# Lab notebook: an 84-residue minibinder against a four-helix bundle protein

The target was a four helix bundle protein from Hallella, possibly one domain of a longer sequence. The site lies on its helices and poses a mixed chemical problem. Basic side chains (K12, K20, R23, K27, R40) stand beside small or apolar ones (A15, V16, V19, A47), with a few acids (D26, D36, E51) nearby. A binder has to pair charges without giving up close apolar contact.

Target sequence: MTEYNAILEKSKRFAVRIVKLYRYLDKTKVPRALSDQILRSGTSIGANAAEAHLAPSSTDFYCKLGISLKEAKETEYWLYVLHGADFIDGRSYESINDDCVEILKILTAILKNRPNRTGKG

The starting binder, the first baseline, met this surface with helix 2, the loop after it and helix 3.

Starting binder sequence: MPKLTKEDVEKIREAMEENREEFKKIFNSPNYDKDEFWSFLRSVVSKALDEEGVEHDDEFFDNGLPDEVAEVLAELIISIQMEQ

Co-folded model of the target and the binder:
Amino acid sequence: MTEYNAILEKSKRFAVRIVKLYRYLDKTKVPRALSDQILRSGTSIGANAAEAHLAPSSTDFYCKLGISLKEAKETEYWLYVLHGADFIDGRSYESINDDCVEILKILTAILKNRPNRTGKG
Amino acid sequence: MPKLTKEDVEKIREAMEENREEFKKIFNSPNYDKDEFWSFLRSVVSKALDEEGVEHDDEFFDNGLPDEVAEVLAELIISIQMEQ
């Protein structure tokens, strides 16, 4: 699945950006809970996408990508909060958020177009 | 700041893997301490660079996370998350 290979690469690159963001935030007055949350949600996108590769069934594969999507949505929320609270500037927010949104779009497309197991698997 | 060779990056990766259980313990602690995490990361990377003869100052970490270190660290964190 070409979209799946794209999500593996993009989620890994995104995790690198999140780790760098996490280091940057360490130098700010951001609440520890907030920076810790975005680190975990942002890296979990790739972790769940990678686990999908090890899935024993089609159902489990899409389940793992569904978790990836939820983590990407949570990350988008935390980026919005960080920007809205002035912990990251608009240029940085737009750059990182654009990457997050691209991941959201790919995961949504994969999950929306999954073969319906009840209809025909 | 110095450009790291592929061999330098591999040494850093090996050092992080050798210390994986301690990274995992710190990262997953109910009392997670970000300062402890950064301090330990710094010590592991610095030791690996010293063993490779790569000149670096003690403050290499203060000006941001070097790209190569960020890449290896992201891989480690993803890996730890998969074991959860």

Structures and changes in binding alike are a model's computed predictions; nothing here was measured.

## 1. W38R, Q81R, M82K

With the starting design as the baseline, W38R, Q81R and M82K together were predicted to lower affinity for the target greatly, so the baseline stayed. W38, in helix 2, had lain against the target's Y22 and R23. In helix 3, Q81 had hydrogen-bonded to T43 and S44, and M82 had touched A47, A50 and E51. The variant's placement was too uncertain to show what replaced these contacts. Three added positive charges on a site rich in lysine and arginine may have been unwelcome, but the edits cannot be separated.

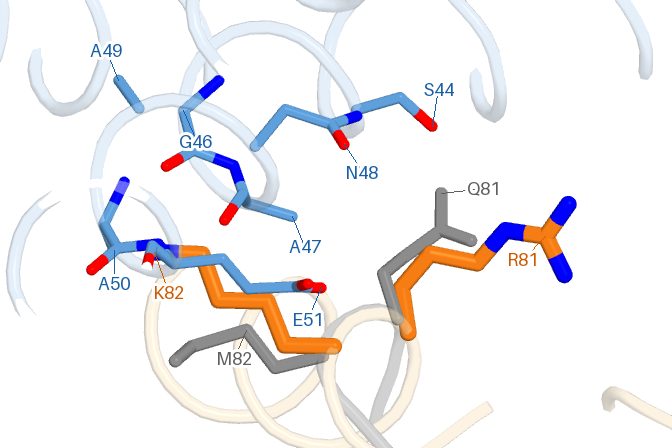
Q81R and M82K near target residues S44, A47, A50 and E51, with the variant laid onto the earlier pose: old side chains gray, new ones orange, target residues blue. Throughout, dashed lines are the polar contacts of just the one model drawn; the discussion ignores those that don't recur across predictions.

## 2. N63Q, L65I, E71N

Next to the baseline, the variant carrying N63Q, L65I and E71N was predicted to bind the target far worse, and it was set aside. In the loop, N63 had made only marginal contact with the target's K27, while L65 had rested on R23. E71, in helix 3, had sat against V16. No reliable new contacts could be read, so the contacts do not say which edit did the harm.

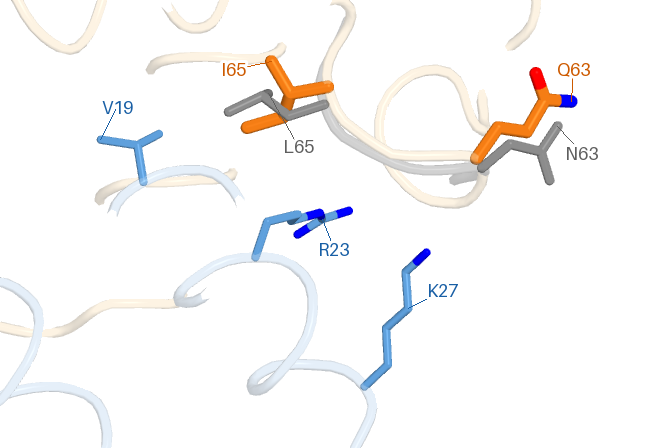
Close-up of L65I and N63Q with target residues V19, R23 and K27.

## 3. M82R

If the baseline was edited by M82R, it was expected to bind the target much less strongly; it was left unedited. This position is near the end of helix 3. Arginine still touched the same target residues as methionine had, A47, A50 and E51, but the binder's D62 lost its salt bridge with R23. A likely reason is that a charged side chain is a poor match for the two alanines, even with E51 close by.

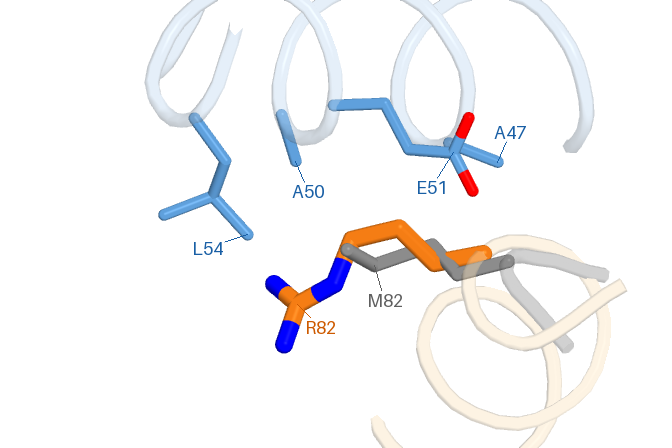
Close-up of M82R with target residues A47, A50, E51 and L54.

## 4. A70T

According to the prediction, A70T made the binder much worse at holding the target, and the baseline was kept. A70, in helix 3, had rested against the target's K20. The model did not settle on a dependable position for the threonine variant. Threonine is bulkier and more polar than alanine, and there may be little room for it here.

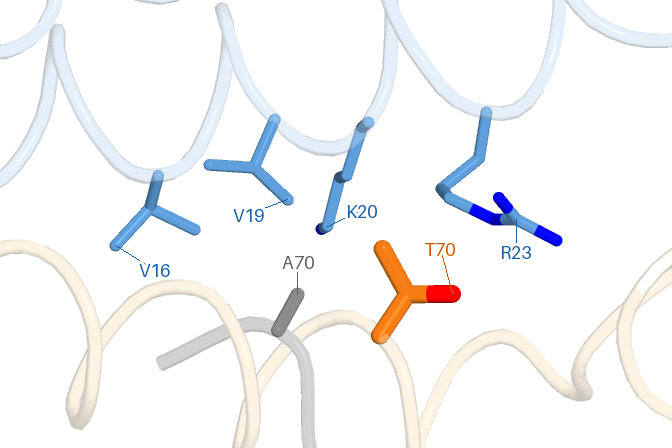
Close-up of A70T with target residues V16, V19, K20 and R23.

## 5. W38Q

With the same baseline, W38Q was predicted to lower affinity for the target by a wide margin, and it was not carried forward. W38 had set its broad aromatic ring against the target's Y22 and R23. Glutamine is polar and has no ring, which probably cost much of that contact, though the variant's own pose was too uncertain to confirm it.

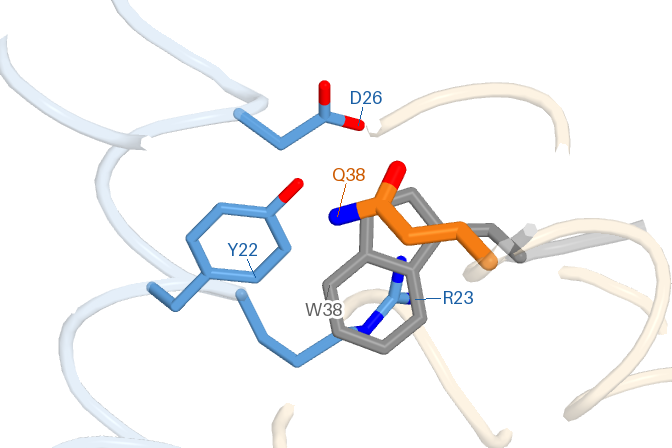
Close-up of W38Q with target residues Y22, R23 and D26.

## 6. F27Y, K34Q, L73R

Next to the baseline, the variant with F27Y, K34Q and L73R was predicted to bind the target far worse, and the baseline stood. In helix 1, F27 had lain on the target's L39 and R40. In helix 2, K34 had formed a salt bridge with D26 and a hydrogen bond to S35. In helix 3, L73 had covered V19. Glutamine cannot keep a salt bridge, and arginine brings charge to an apolar spot; either could have contributed, but the trial does not isolate them.

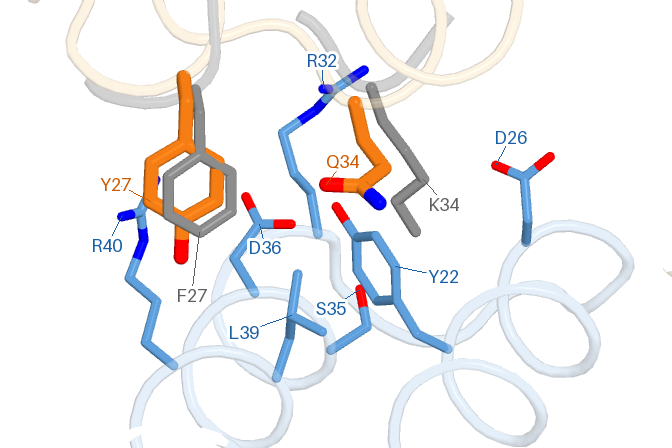
Close-up of K34Q and F27Y with target residues Y22, D26, S35, L39 and R40, the variant laid onto the earlier pose.

## 7. E75R

If the baseline was edited by E75R, the model expected it to bind the target much less strongly, and the edit was dropped. E75, in helix 3, had paired with the target's K12 in a salt bridge. Arginine reverses the charge, so attraction would probably become repulsion. The variant's placement was not trustworthy enough to show the new contacts.

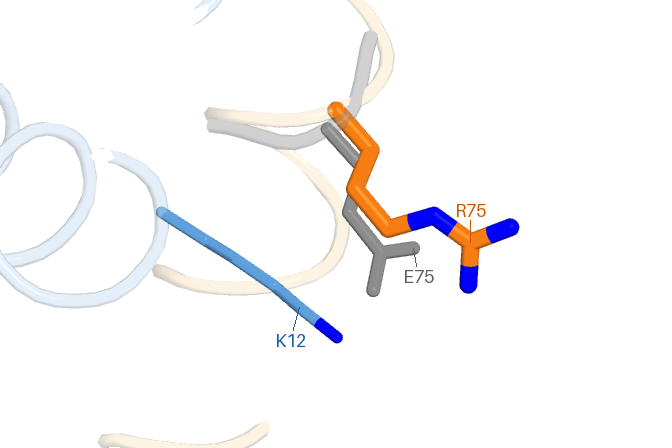
Close-up of E75R with target residue K12.

## 8. K34F

According to the prediction, K34F made the binder far worse at holding the target, so K34 remained. This helix 2 lysine had touched the target's Y22, formed a salt bridge with D26 and hydrogen-bonded to S35. Phenylalanine could still offer apolar surface to Y22, but it has no charge for D26, and that loss is the likeliest reason. The new pose itself was unclear.

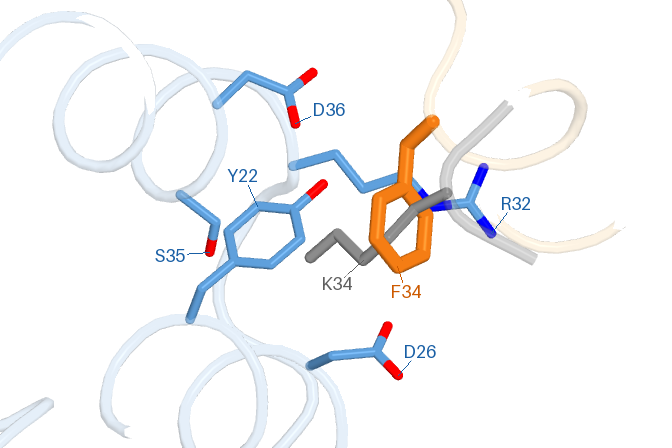
Close-up of K34F with target residues Y22, D26, R32, S35 and D36.

## 9. W38K

With the baseline still unchanged, W38K was predicted to lower affinity for the target severely, and it was not kept. Tryptophan had covered the target's Y22 and R23. Lysine gives up the aromatic ring and places a positive charge near R23, both plausible costs. No firm contacts could be assigned to the lysine.

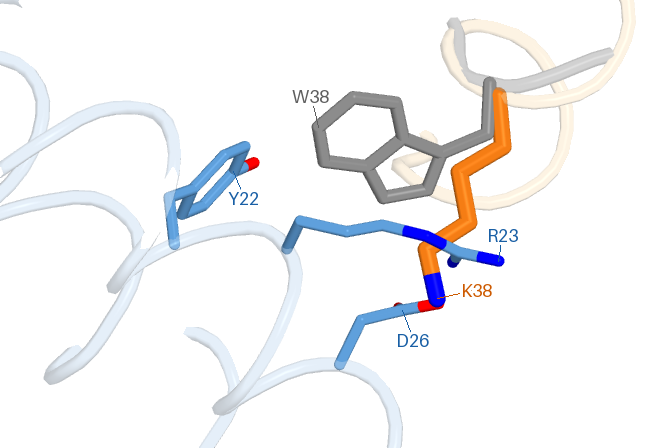
Close-up of W38K with target residues Y22, R23 and D26, the variant laid onto the earlier pose.

## 10. F40L

Next to the baseline, the F40L variant was predicted to bind the target better, and it became the new baseline. This helix 2 position had no lasting contact with the target, either as phenylalanine or as leucine. The contacts therefore do not explain the gain; an effect within the binder itself is possible but was not shown.

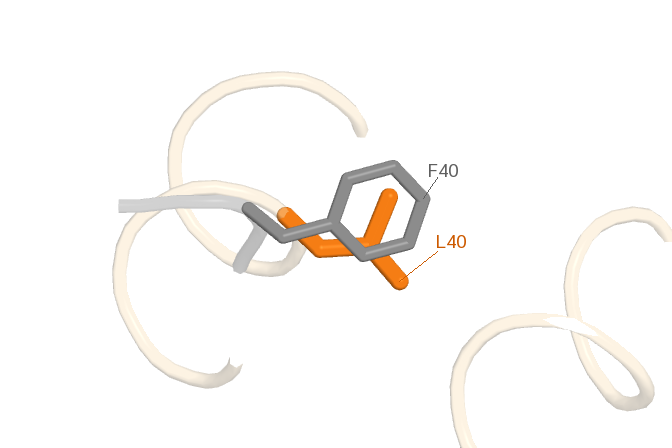
Close-up of F40L, with no target residue near enough to be drawn.

## 11. Q81R

If the new baseline was edited by Q81R, it was predicted to bind the target less strongly, and Q81 was retained. In helix 3, glutamine had hydrogen-bonded to the target's T43 and S44. Arginine kept the bond to T43, lost the one to S44 and reached R40. Elsewhere, the binder's F37 gained contact with Y22. Placing one arginine against another may have outweighed the added contact.

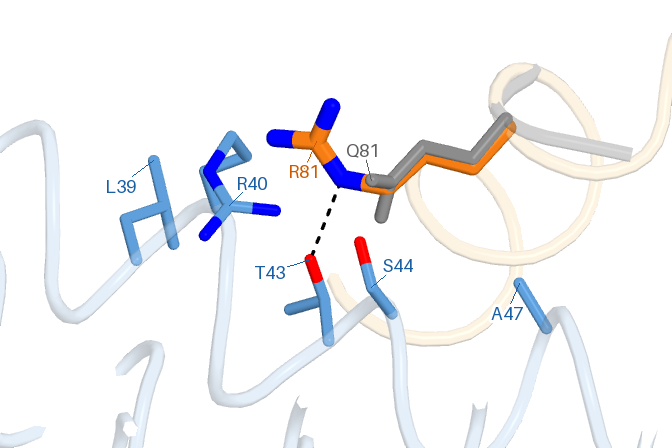
Close-up of Q81R with target residues L39, R40, T43, S44 and A47.

## 12. F61W, D67H, E75N

According to the prediction, F61W, D67H and E75N together made the binder much worse at holding the target, and the baseline was unchanged. F61, in the loop, had touched R23 and hydrogen-bonded to it through its backbone. In helix 3, D67 and E75 had formed salt bridges with K20 and K12. The variant settled in a different pose: W61 had no steady contact, H67 met the target's S58 and F61, and N75 met Y4 and A6. Two acids facing lysines were gone, which may have loosened the original arrangement, though no single edit can be blamed.

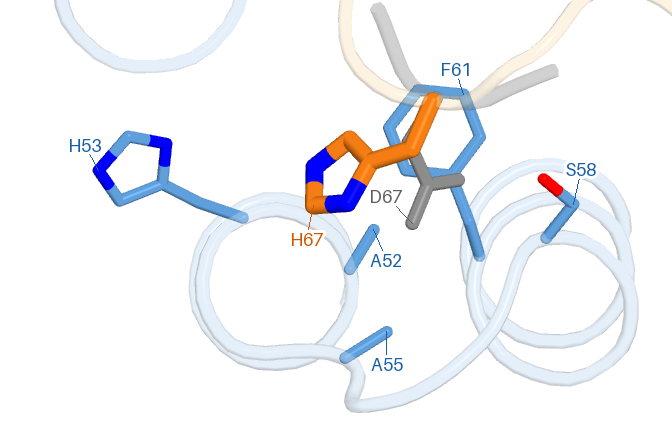
Close-up of D67H with target residues A52, H53, A55, S58 and F61, the old binder laid onto the new pose.

## 13. A70G

With the F40L design as the baseline, A70G was predicted to lower affinity for the target greatly, and it was rejected. A70 had rested on the target's K20 from helix 3. Glycine has no side chain to make that contact and tends to loosen helices, so either effect could be at work. The model gave no clear view of the variant at the site.

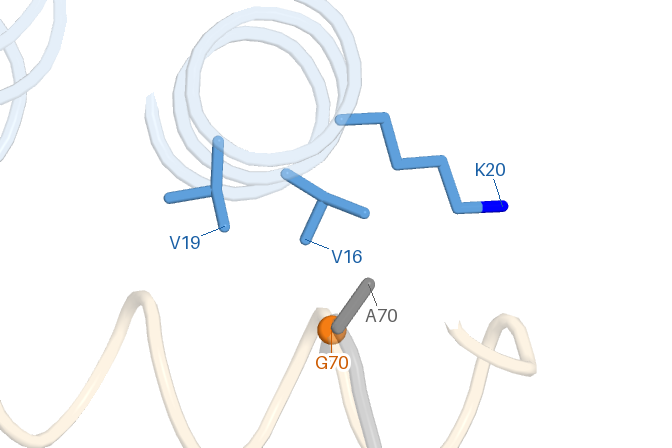
Close-up of A70G with target residues V16, V19 and K20.

## 14. Y32L, L65P, A74Q

Next to the baseline, the variant combining Y32L, L65P and A74Q was predicted to bind the target far worse, and it went no further. Y32, in a loop, had hydrogen-bonded to the target's Y22 and touched D36. L65 had rested on R23, and A74, in helix 3, had fitted against A15 and V16. Leucine cannot make the tyrosine's side-chain hydrogen bond, but the pose was unresolved and the three effects cannot be divided.

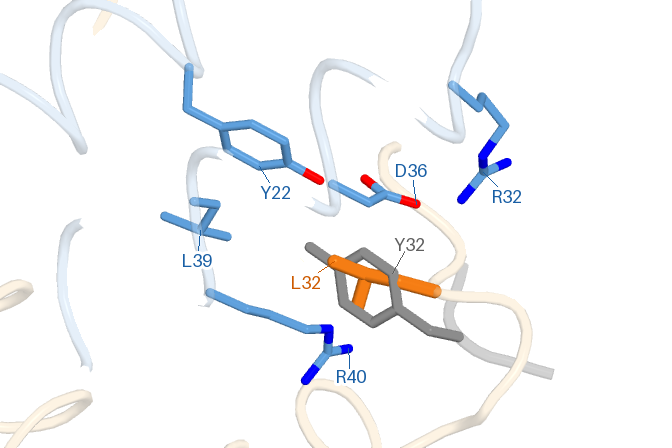
Close-up of Y32L with target residues Y22, R32, D36, L39 and R40, the variant laid onto the earlier pose.

## 15. I78A

If the baseline was edited by I78A, it was expected to bind the target much less strongly, so isoleucine stayed. I78 had filled space in helix 3 against the target's A15 and A47; alanine made only slight contact with T43 and A47. Nearby, A74 lost V16 and I77 lost T43, while E71 gained a salt bridge with K12. The smaller side chain probably left too little apolar contact, and the new salt bridge did not make up for it.

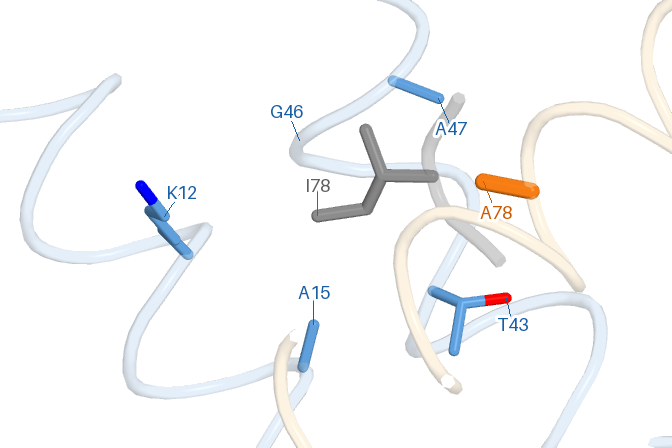
Close-up of I78A with target residues K12, A15, T43, G46 and A47.

## 16. L65N

According to the prediction, L65N made the binder far worse at holding the target, and the baseline was kept. In the loop, leucine had lain along the target's R23, whereas asparagine hardly met it. Its shorter, polar side chain is a likely reason for the loss.

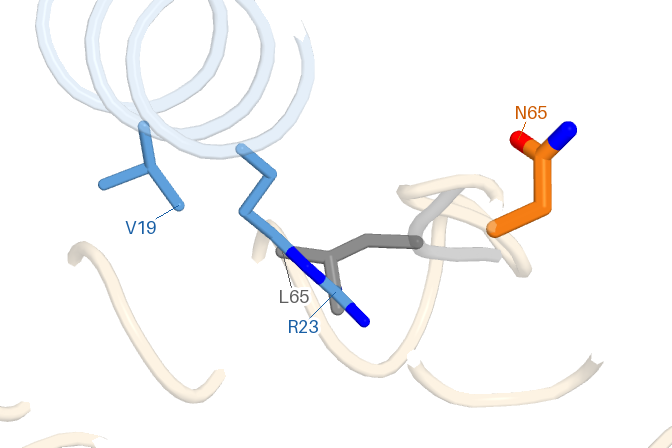
Close-up of L65N with target residues V19 and R23.

## 17. M82A

With the F40L design as the baseline, M82A was predicted to raise affinity for the target, and it was carried forward. Methionine had touched A47, A50 and E51 from the end of helix 3; alanine kept only A47. Fewer contacts went with a better prediction, so a small apolar side chain may simply fit this spot more comfortably.

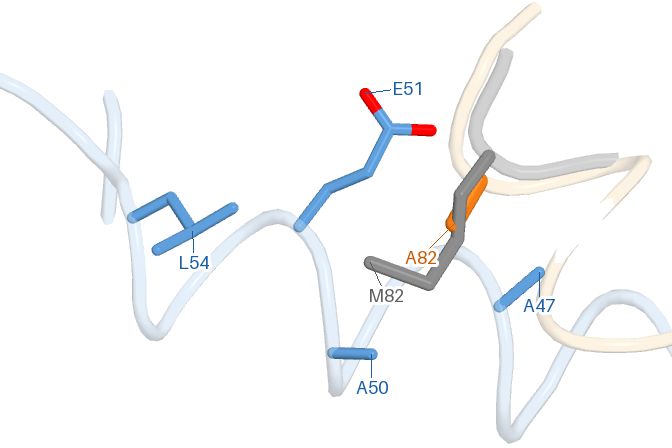
Close-up of M82A with target residues A47, A50, E51 and L54.

## 18. E52R, F61L, N63D

Next to the baseline, now carrying F40L and M82A, the variant with E52R, F61L and N63D was predicted to bind the target better, and all three edits were adopted. E52, in helix 2, had no steady target contact before or after. L61 kept the loop's backbone hydrogen bond to R23 but lost the side-chain contact. D63 formed a salt bridge with K27, where asparagine had made little contact. Also in the loop, D62 gained a salt bridge with R23 and L65 reached V19. Added negative charge beside basic residues is a plausible source of the gain, but the three edits were not tested apart.

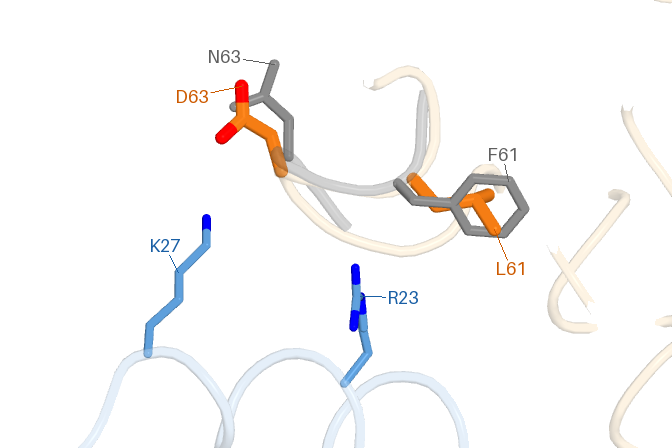
Close-up of F61L and N63D with target residues R23 and K27.

## The overall best design

This last variant was the overall best, predicted to bind far better than the starting design. It carries F40L, E52R, F61L, N63D and M82A.

Final binder sequence: MPKLTKEDVEKIREAMEENREEFKKIFNSPNYDKDEFWSLLRSVVSKALDERGVEHDDEFLDDGLPDEVAEVLAELIISIQAEQ

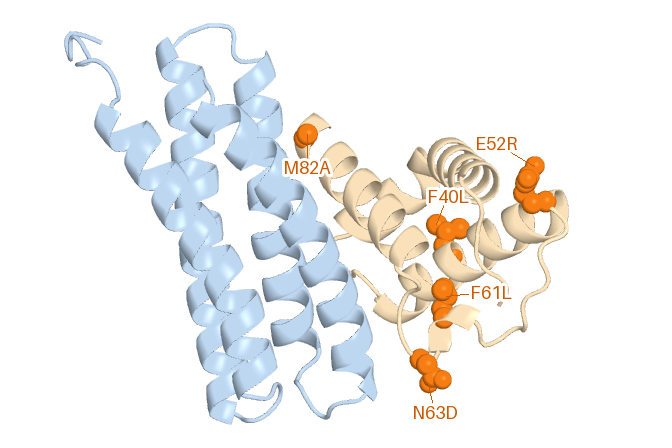
The whole final complex, target pale blue and binder pale orange, with the side chains that differ from the start as orange spheres.

## What this target wants from a binder

The predictions favor acids facing the target's lysines and arginines. E75 pairs with K12, D67 with K20, D62 with R23 and D63 with K27. Reversing the charge at E75 was costly by itself; the evidence for D67 and D63 comes only from combined edits.

In helix 2, position 38 favors tryptophan against Y22 and R23, since glutamine and lysine each failed there alone. Position 34 favors lysine, which answers D26; phenylalanine did not replace it.

The apolar contacts look sensitive to size. I78 should stay large, L65 should stay apolar, and A70 should stay alanine, as both glycine and threonine were predicted to do harm. At position 82 alanine was preferred to methionine, and arginine was poor. Q81 suits T43 and S44 better than arginine does.

The main things to avoid are extra positive charge on the contact face, and polar replacements for W38 or L65. F40L is a reminder that a position away from the target can also matter, for reasons the contacts do not reveal.